# Side-chain changes in a minibinder against a Paenibacillus DUF2750 protein

The target is a DUF2750 domain-containing protein from Paenibacillus, possibly just one domain of it. Its site is almost entirely helical and mixes hydrophobic side chains with amides and acids.

Target sequence: MSHNLGLKIDSENRFDKFVKKIIETQLVWGLKSEDGWCVSPSNEFEETDVMPFWSERALAKQCAIEEWVHYSPHTIPLDDFANTWIPGLDNDNLLIGTNWNAHLLGKEIEPLELLACLVQKEL

Starting minibinder, 66 residues: MSSILFKFLEKMYEVYPEEEILEALIRLYELVIERAKSEEEKKKVYALFAEAFEEFKELVKEKRKQ

The two are predicted to dock like this:
């Protein structure tokens, strides 16, 4: 599964779009329910959880199916994402999923690595 | 010029102890400099983080005056 070059390229393309779009719109989308924000086990690392986020509402909405059918898209201002969410997720040892598709496949990145990418884009 | 880094530093200062802020700032520096693609980008990163480390030092001084 992780050996499929096409799937890896697609995940990197969706990651690049995630970064570009959240800077452009200043918004990040997550999936939230009354029980909290969605979390999934990492596809790459044992004993590690991932919180996924999306650059657009429709991308988040397409993942609100099956076990996540009770979740709904919610916005997070980019400033809050970078300044409050990223430190909190890093402190909790959670990874960030970026623009996962409806099969919950996509890039998983460390919170501070994502923040570094955002800082680099401002240079 | 980087508003993301300085807003991050200001918000971290409100919530986290200075040791954690310093660790995060050092880690961010390492990640950003590692991704620099040219000597010109490295110079921008050096300047940016020199300013960020100076801002951090000033925040710590103000806290210790209280």
């Amino acid at each position: 599964m992780s050996h499929n070059l096409g799937l890896k390229i697609d995940s990197e393309n969706r990651f690049d779009k995630f970064v570009k779009k959240i800077i452009e719109t200043q918004l990040v989308w997550g999936l939230k329910s009354e029980d909290g924000w969605c979390v999934s086990p990492s596809n790459e690392f044992e004993e590690t959880d991932v919180m996924p986020f999306w650059s657009e509402r429709a991308l988040a909405k397409q993942c609100a199916i099956e076990e996540w059918v009770h979740y709904s898209p919610h916005t997070i201002p980019l400033d809050d994402f970078a300044n409050t969410w990223i430190p909190g997720l890093d402190n909790d040892n959670l990874l960030i999923g970026t623009n996962w598709n409806a099969h919950l496949l996509g890039k998983e990145i460390e919170p501070l690595e994502l923040l570094a990418c955002l800082v680099q884009k401002e240079l | 010029m980087s508003s993301i880094l300085f807003k991050f530093l200001e918000k971290m200062y409100e919530v986290y102890p200075e040791e954690e802020i310093l660790e995060a700032l050092i880690r961010l520096y390492e990640l950003v400099i590692e991704r620099a693609k040219s000597e010109e980008e490295k110079k921008k990163v050096y300047a940016l983080f020199a300013e960020a480390f100076e801002e951090f030092k000033e925040l710590v001084k103000e806290k210790r005056k209280q």

The site includes target Asn83 and Pro87, plus a stretch from Leu112 to Leu123. Every residue numbered above 66 here is the target's, and the rest are the binder's. All structures and binding changes come from computational prediction, with no lab measurement. Each variant is made from the incumbent, the best design so far.

## L31K + V32P

L31K + V32P gives a large predicted loss against the starting design. In binder helix 2, Leu31 and Val32 cover target Leu112, Glu113, Ala116 and Val119, but the variant cannot be placed reliably. Proline may disrupt the helix, and lysine may suit this largely nonpolar patch poorly.

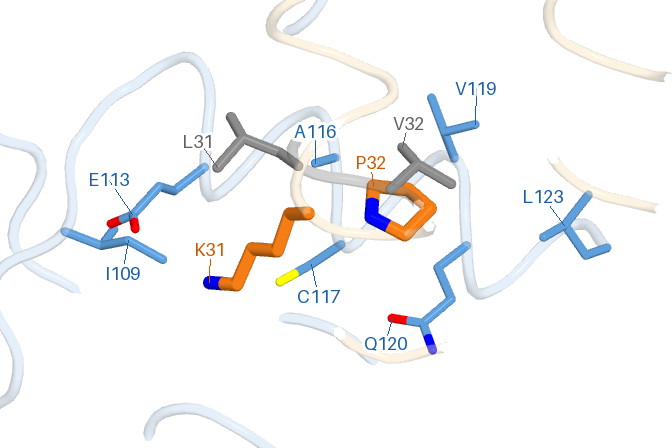
L31K + V32P overlaid on the earlier pose, with old side chains gray, new ones orange and target residues, including Glu113, Ala116 and Val119, blue. Each close-up shows one of several predicted models, with close polar atoms joined by dashes; the text follows the consensus of the predictions, so the two can differ.

## I4M + R35L

I4M + R35L ranks far worse. In the incumbent, binder Ile4 rests against target Leu118 and Glu122, while Arg35 forms a salt bridge with target Glu113. Removing that bridge could matter, but the variant has no dependable pose to show it.

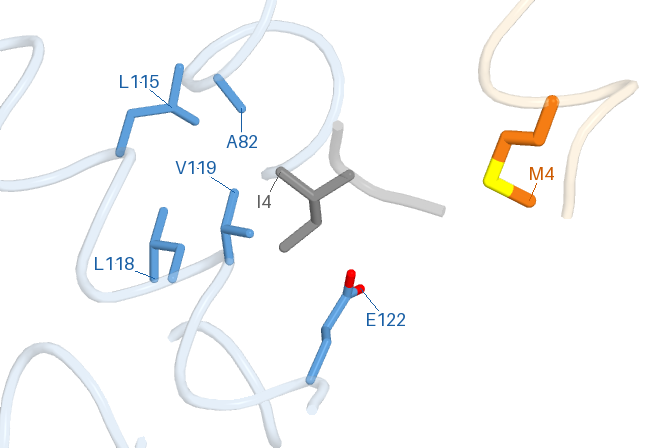
I4M overlaid on the earlier pose, near target Leu115, Leu118 and Glu122.

## S2T + I4M

With S2T + I4M, predicted binding is about the same, so the incumbent stays. Binder Met4 keeps target Leu118 and reaches Leu78, Ala82 and Leu115, while binder positions 2 and 3 lose their hydrogen bonds to Glu122. Wider hydrophobic contact may offset the polar losses.

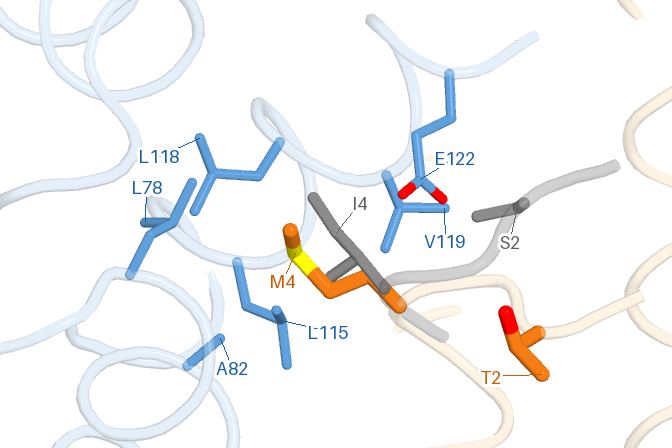
S2T + I4M with target Leu78, Ala82, Leu118 and Glu122.

## L5Y + L31F

L5Y + L31F is expected to reduce affinity sharply. Binder Leu5 only grazes target Val119, whereas Tyr5 spreads across Ala82, Leu115, Leu118, Val119 and Glu122. Phe31 keeps the leucine's partners. Binder Ser2 and Ser3 lose hydrogen bonding to Glu122, so the bulky tyrosine may be displacing the N-terminus.

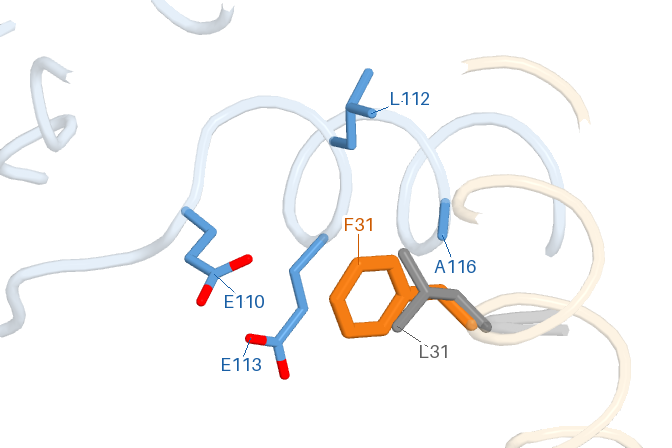
L31F beside target Leu112, Glu113 and Ala116.

## F8Q + L48V

Predicted binding is much weaker for F8Q + L48V, and its placement is uncertain. Binder Phe8 normally lies against target Pro87 and Leu115, while Leu48 only skims Val119 and Leu123. A polar amide is plausibly a poor substitute for the ring, though Val48 may contribute.

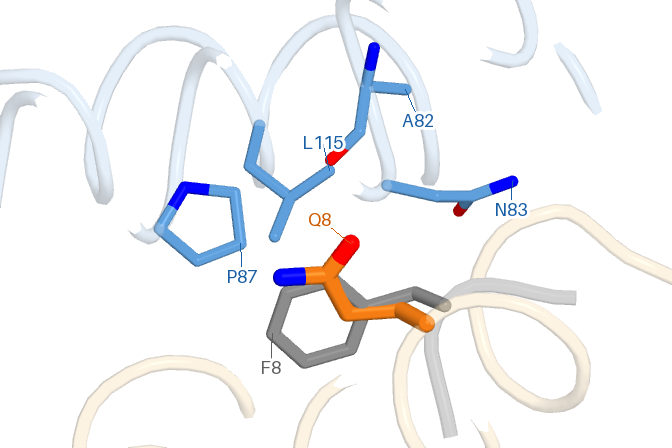
F8Q with target Asn83, Pro87 and Leu115.

## S2K + L48G

S2K + L48G brings a large predicted loss. Binder positions 2 and 3 give up their hydrogen bonds to target Glu122, and Leu28 leaves Leu112, although helix 2 gains contact with Gly48's neighborhood at target Gln120. Glycine could also destabilize binder helix 3, since it favors flexible backbones.

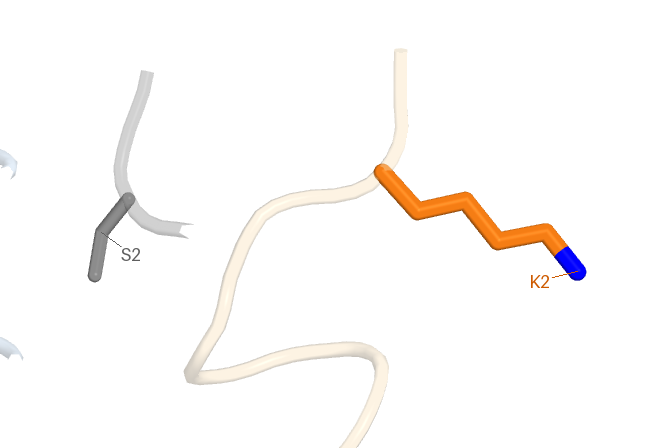
S2K, with the old binder overlaid on the new pose and no target residue close enough to draw.

## E41L + K44R

The E41L + K44R variant ranks far worse. Binder Leu41 settles against target Gln120 and Leu123, where glutamate hardly reached Gln120, and position 44 stays peripheral. Meanwhile binder Leu28 loses target Leu112 and Leu31 loses Glu113. These small shifts do not clearly explain so large a drop.

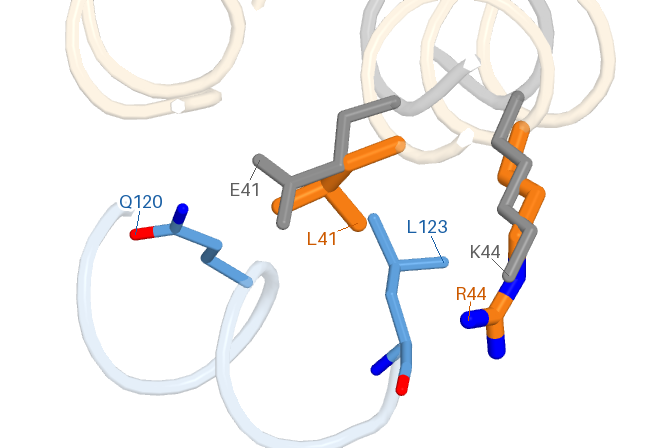
E41L + K44R near target Gln120 and Leu123.

## F8E + E41Q

F8E + E41Q is expected to reduce affinity greatly, and no reliable complex emerges. Binder Glu41 is marginal to the interface, so the likelier cause is a charge replacing Phe8 against target Pro87 and Leu115. Burying a carboxylate on a nonpolar surface is generally costly.

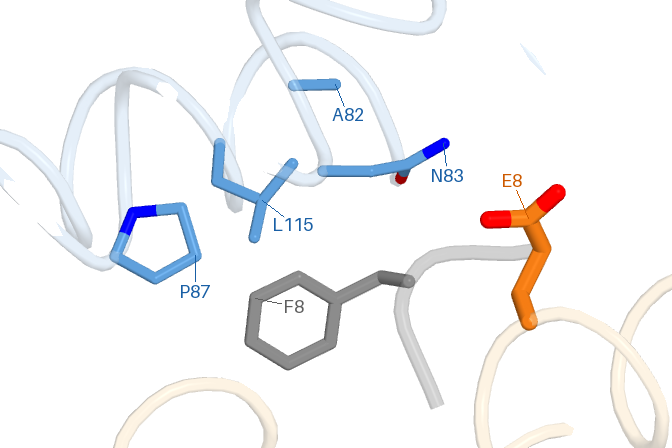
F8E overlaid on the earlier pose, near target Asn83, Pro87 and Leu115.

## K11N + R35A

K11N + R35A ranks level with the incumbent and is not kept. Binder Asn11 stays against target Asn83. Ala35 loses the Glu113 salt bridge but makes a backbone hydrogen bond to Gln120, and binder Arg27 now pairs with Glu113, which may compensate.

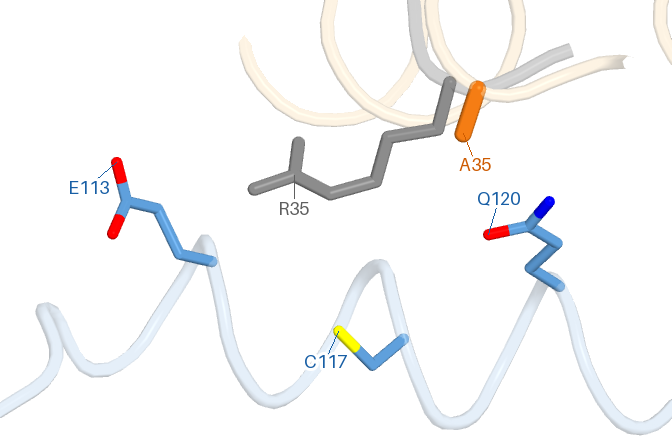
R35A with target Glu113, Cys117 and Gln120.

## K7G + F8W

K7G + F8W gives a predicted gain and becomes the incumbent. Binder Gly7 gives up the lysine's salt bridge to target Asp79. Trp8 keeps the phenylalanine's backbone hydrogen bond to Asn83 and its contact with Pro87 and Leu115. The larger ring may cover that hydrophobic surface more fully, but this variant cannot separate the two changes.

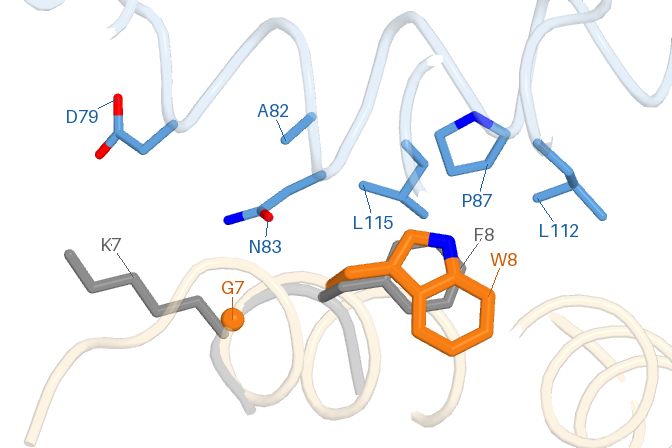
K7G + F8W with target Asp79, Asn83, Pro87 and Leu115.

## L28Y + E41S

Against the new incumbent, L28Y + E41S ranks far worse and has no trustworthy docking position. Binder Leu28 sits on target Leu115 and Ala116, where tyrosine may be too large or too polar. Ser41 alters only a fringe position near Gln120, though it cannot be excluded.

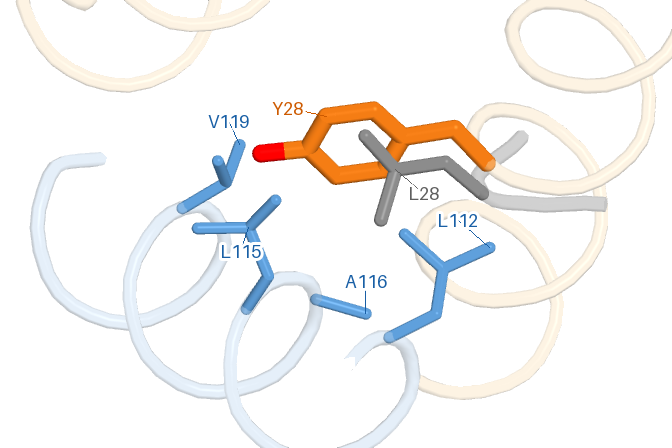
L28Y among target Leu112, Leu115, Ala116 and Val119.

## G7K + R35L

G7K + R35L leaves predicted binding essentially unchanged, and the incumbent stands. Binder Lys7 regains target Asp79, while Leu35 trades the Glu113 salt bridge for a seat against Ala116, Cys117 and Gln120. Neither Gly7 nor Arg35 looks essential, which points toward Trp8 for the earlier gain unless these changes cancel.

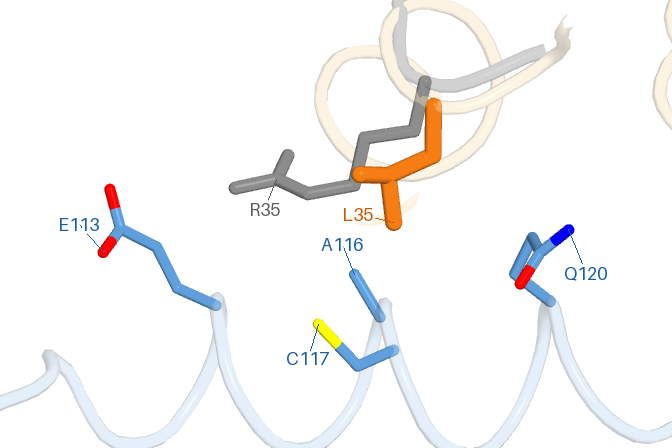
R35L beside target Glu113, Ala116, Cys117 and Gln120.

## W8M + L31W

Predicted binding is weaker with W8M + L31W. Binder Met8 holds target Asn83 and Leu115 but loses Pro87, while Trp31 adds Glu113 to the leucine's partners. Aromatic rings stack well on proline, so losing that pairing is a plausible cause, as is excess bulk at position 31.

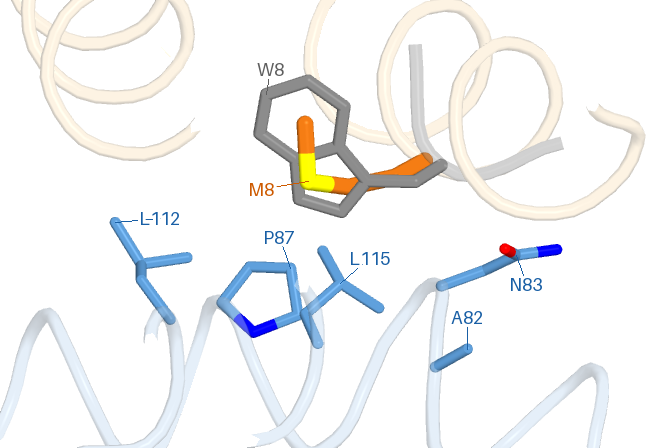
W8M with target Asn83, Pro87 and Leu115.

## S3Y + K11N

S3Y + K11N produces no clear predicted gain or loss and is set aside. Binder Tyr3 makes a backbone hydrogen bond to target Glu122, which Ser3 only brushes in this incumbent. Asn11 adds a hydrogen bond to the Asn83 backbone. Such bonds may gain little over bonds to water.

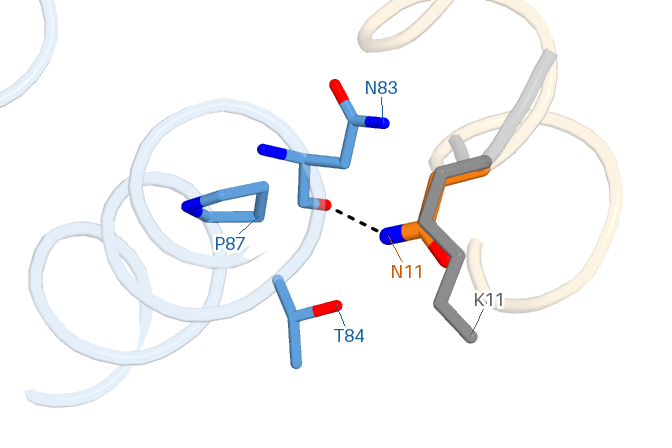
K11N near target Asn83, Thr84 and Pro87.

## K11H + L31N

K11H + L31N ranks about the same, leaving the incumbent in place. Binder His11 adds a hydrogen bond to the target Asn83 backbone and reaches Thr84. Asn31 keeps Ala116 but loses Leu112, and binder Arg27 pairs with target Asp90. The new polar contacts may balance the reduced hydrophobic cover.

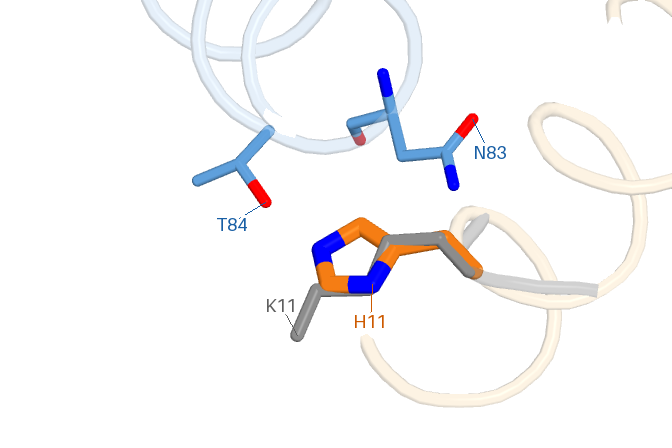
K11H beside target Asn83 and Thr84.

## L28Q + V45T

A large predicted loss follows L28Q + V45T, with no credible bound arrangement. Binder Leu28 normally covers target Leu115 and Ala116, while Val45 scarcely reaches Leu123. Both replacements tried at position 28 bring a polar group to a nonpolar patch, a possible shared cause, although neither is tested alone.

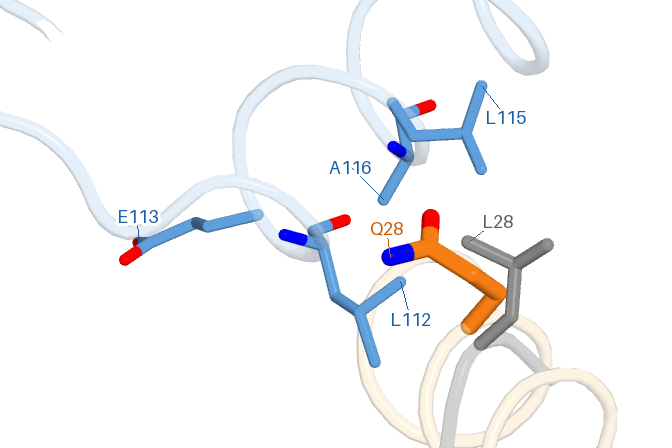
L28Q overlaid on the earlier pose, near target Leu112, Leu115 and Ala116.

## L31V + F49L

L31V + F49L is expected to reduce affinity substantially. Binder Val31 swaps target Leu112 for Glu113, and Val32 loses Val119. Position 49 has no consistent target contact before or after, so it may act through the binder's own fold. Valine's lower helix preference could also hurt.

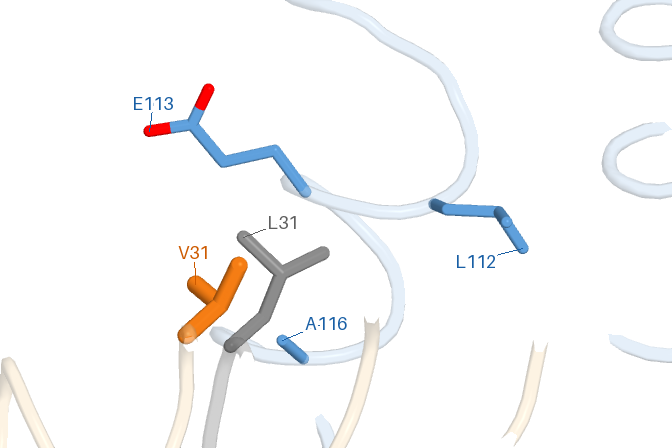
L31V with target Leu112, Glu113 and Ala116.

## Y16K + V32I

Y16K + V32I is neutral for predicted binding and is not carried forward. Binder Ile32 retains target Ala116 and Val119 and adds Gln120. Lys16 loses the tyrosine's contact with Pro87, as does Trp8, while Ile4 and Leu5 gain Val119. Improvement around Val119 may offset the retreat from Pro87.

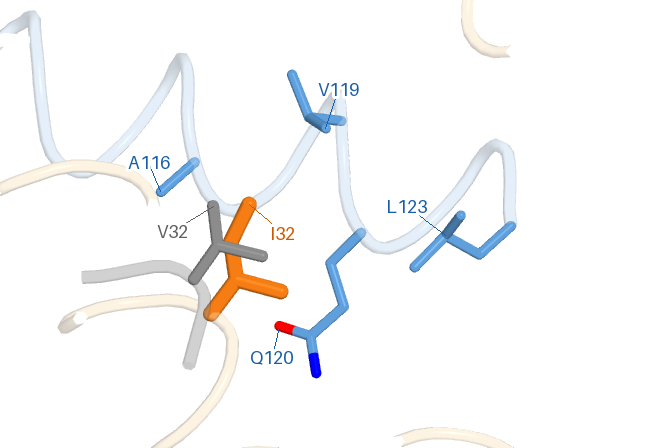
V32I near target Ala116, Val119 and Gln120.

## M1S + M12T

M1S + M12T ranks better and becomes the incumbent. Binder position 1 makes no lasting target contact in either form, and Thr12 lies against target Pro87 as methionine did. The contacts do not explain the gain or show which change is responsible.

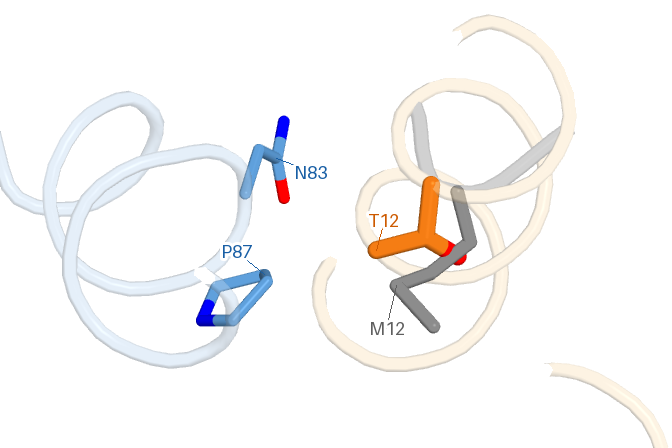
M12T beside target Asn83 and Pro87.

## What this target wants from a binder

The best design carries M1S + K7G + F8W + M12T. It ranks far better than the start, and its interface is predicted with confidence.

Final sequence: SSSILFGWLEKTYEVYPEEEILEALIRLYELVIERAKSEEEKKKVYALFAEAFEEFKELVKEKRKQ

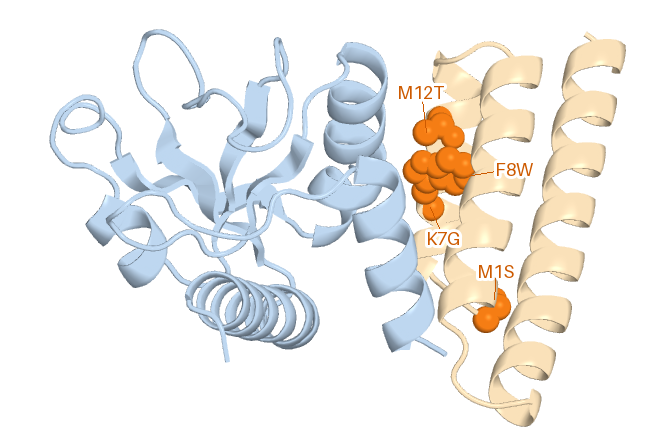
The whole final complex, with the target pale blue, the binder pale orange and side chains that differ from the start as orange spheres.

The predictions favor a hydrophobic center, although every change is tested in a pair, so each preference is an inference. Binder position 8 suits an aromatic ring against target Pro87 and Leu115, with tryptophan in the best design and Thr12 and Tyr16 also meeting Pro87. In helix 2, they favor leucine at 28 and valine or isoleucine at 32, covering target Leu115, Ala116 and Val119. Leucine is the safest choice at 31, though asparagine is tolerated alongside His11.

The edges are more polar and more forgiving. The binder's N-terminus hydrogen-bonds to target Glu122, and position 11 accepts lysine, asparagine or histidine beside Asn83. The salt bridges from binder positions 7 and 35 appear dispensable in some combinations.

The predictions argue against polar or charged side chains at binder positions 8 and 28, proline in helix 2, and aromatic bulk at 5 or 31. They also favor leaving helix 3 alone: it hardly meets the target, yet every variant that alters it ranks far worse.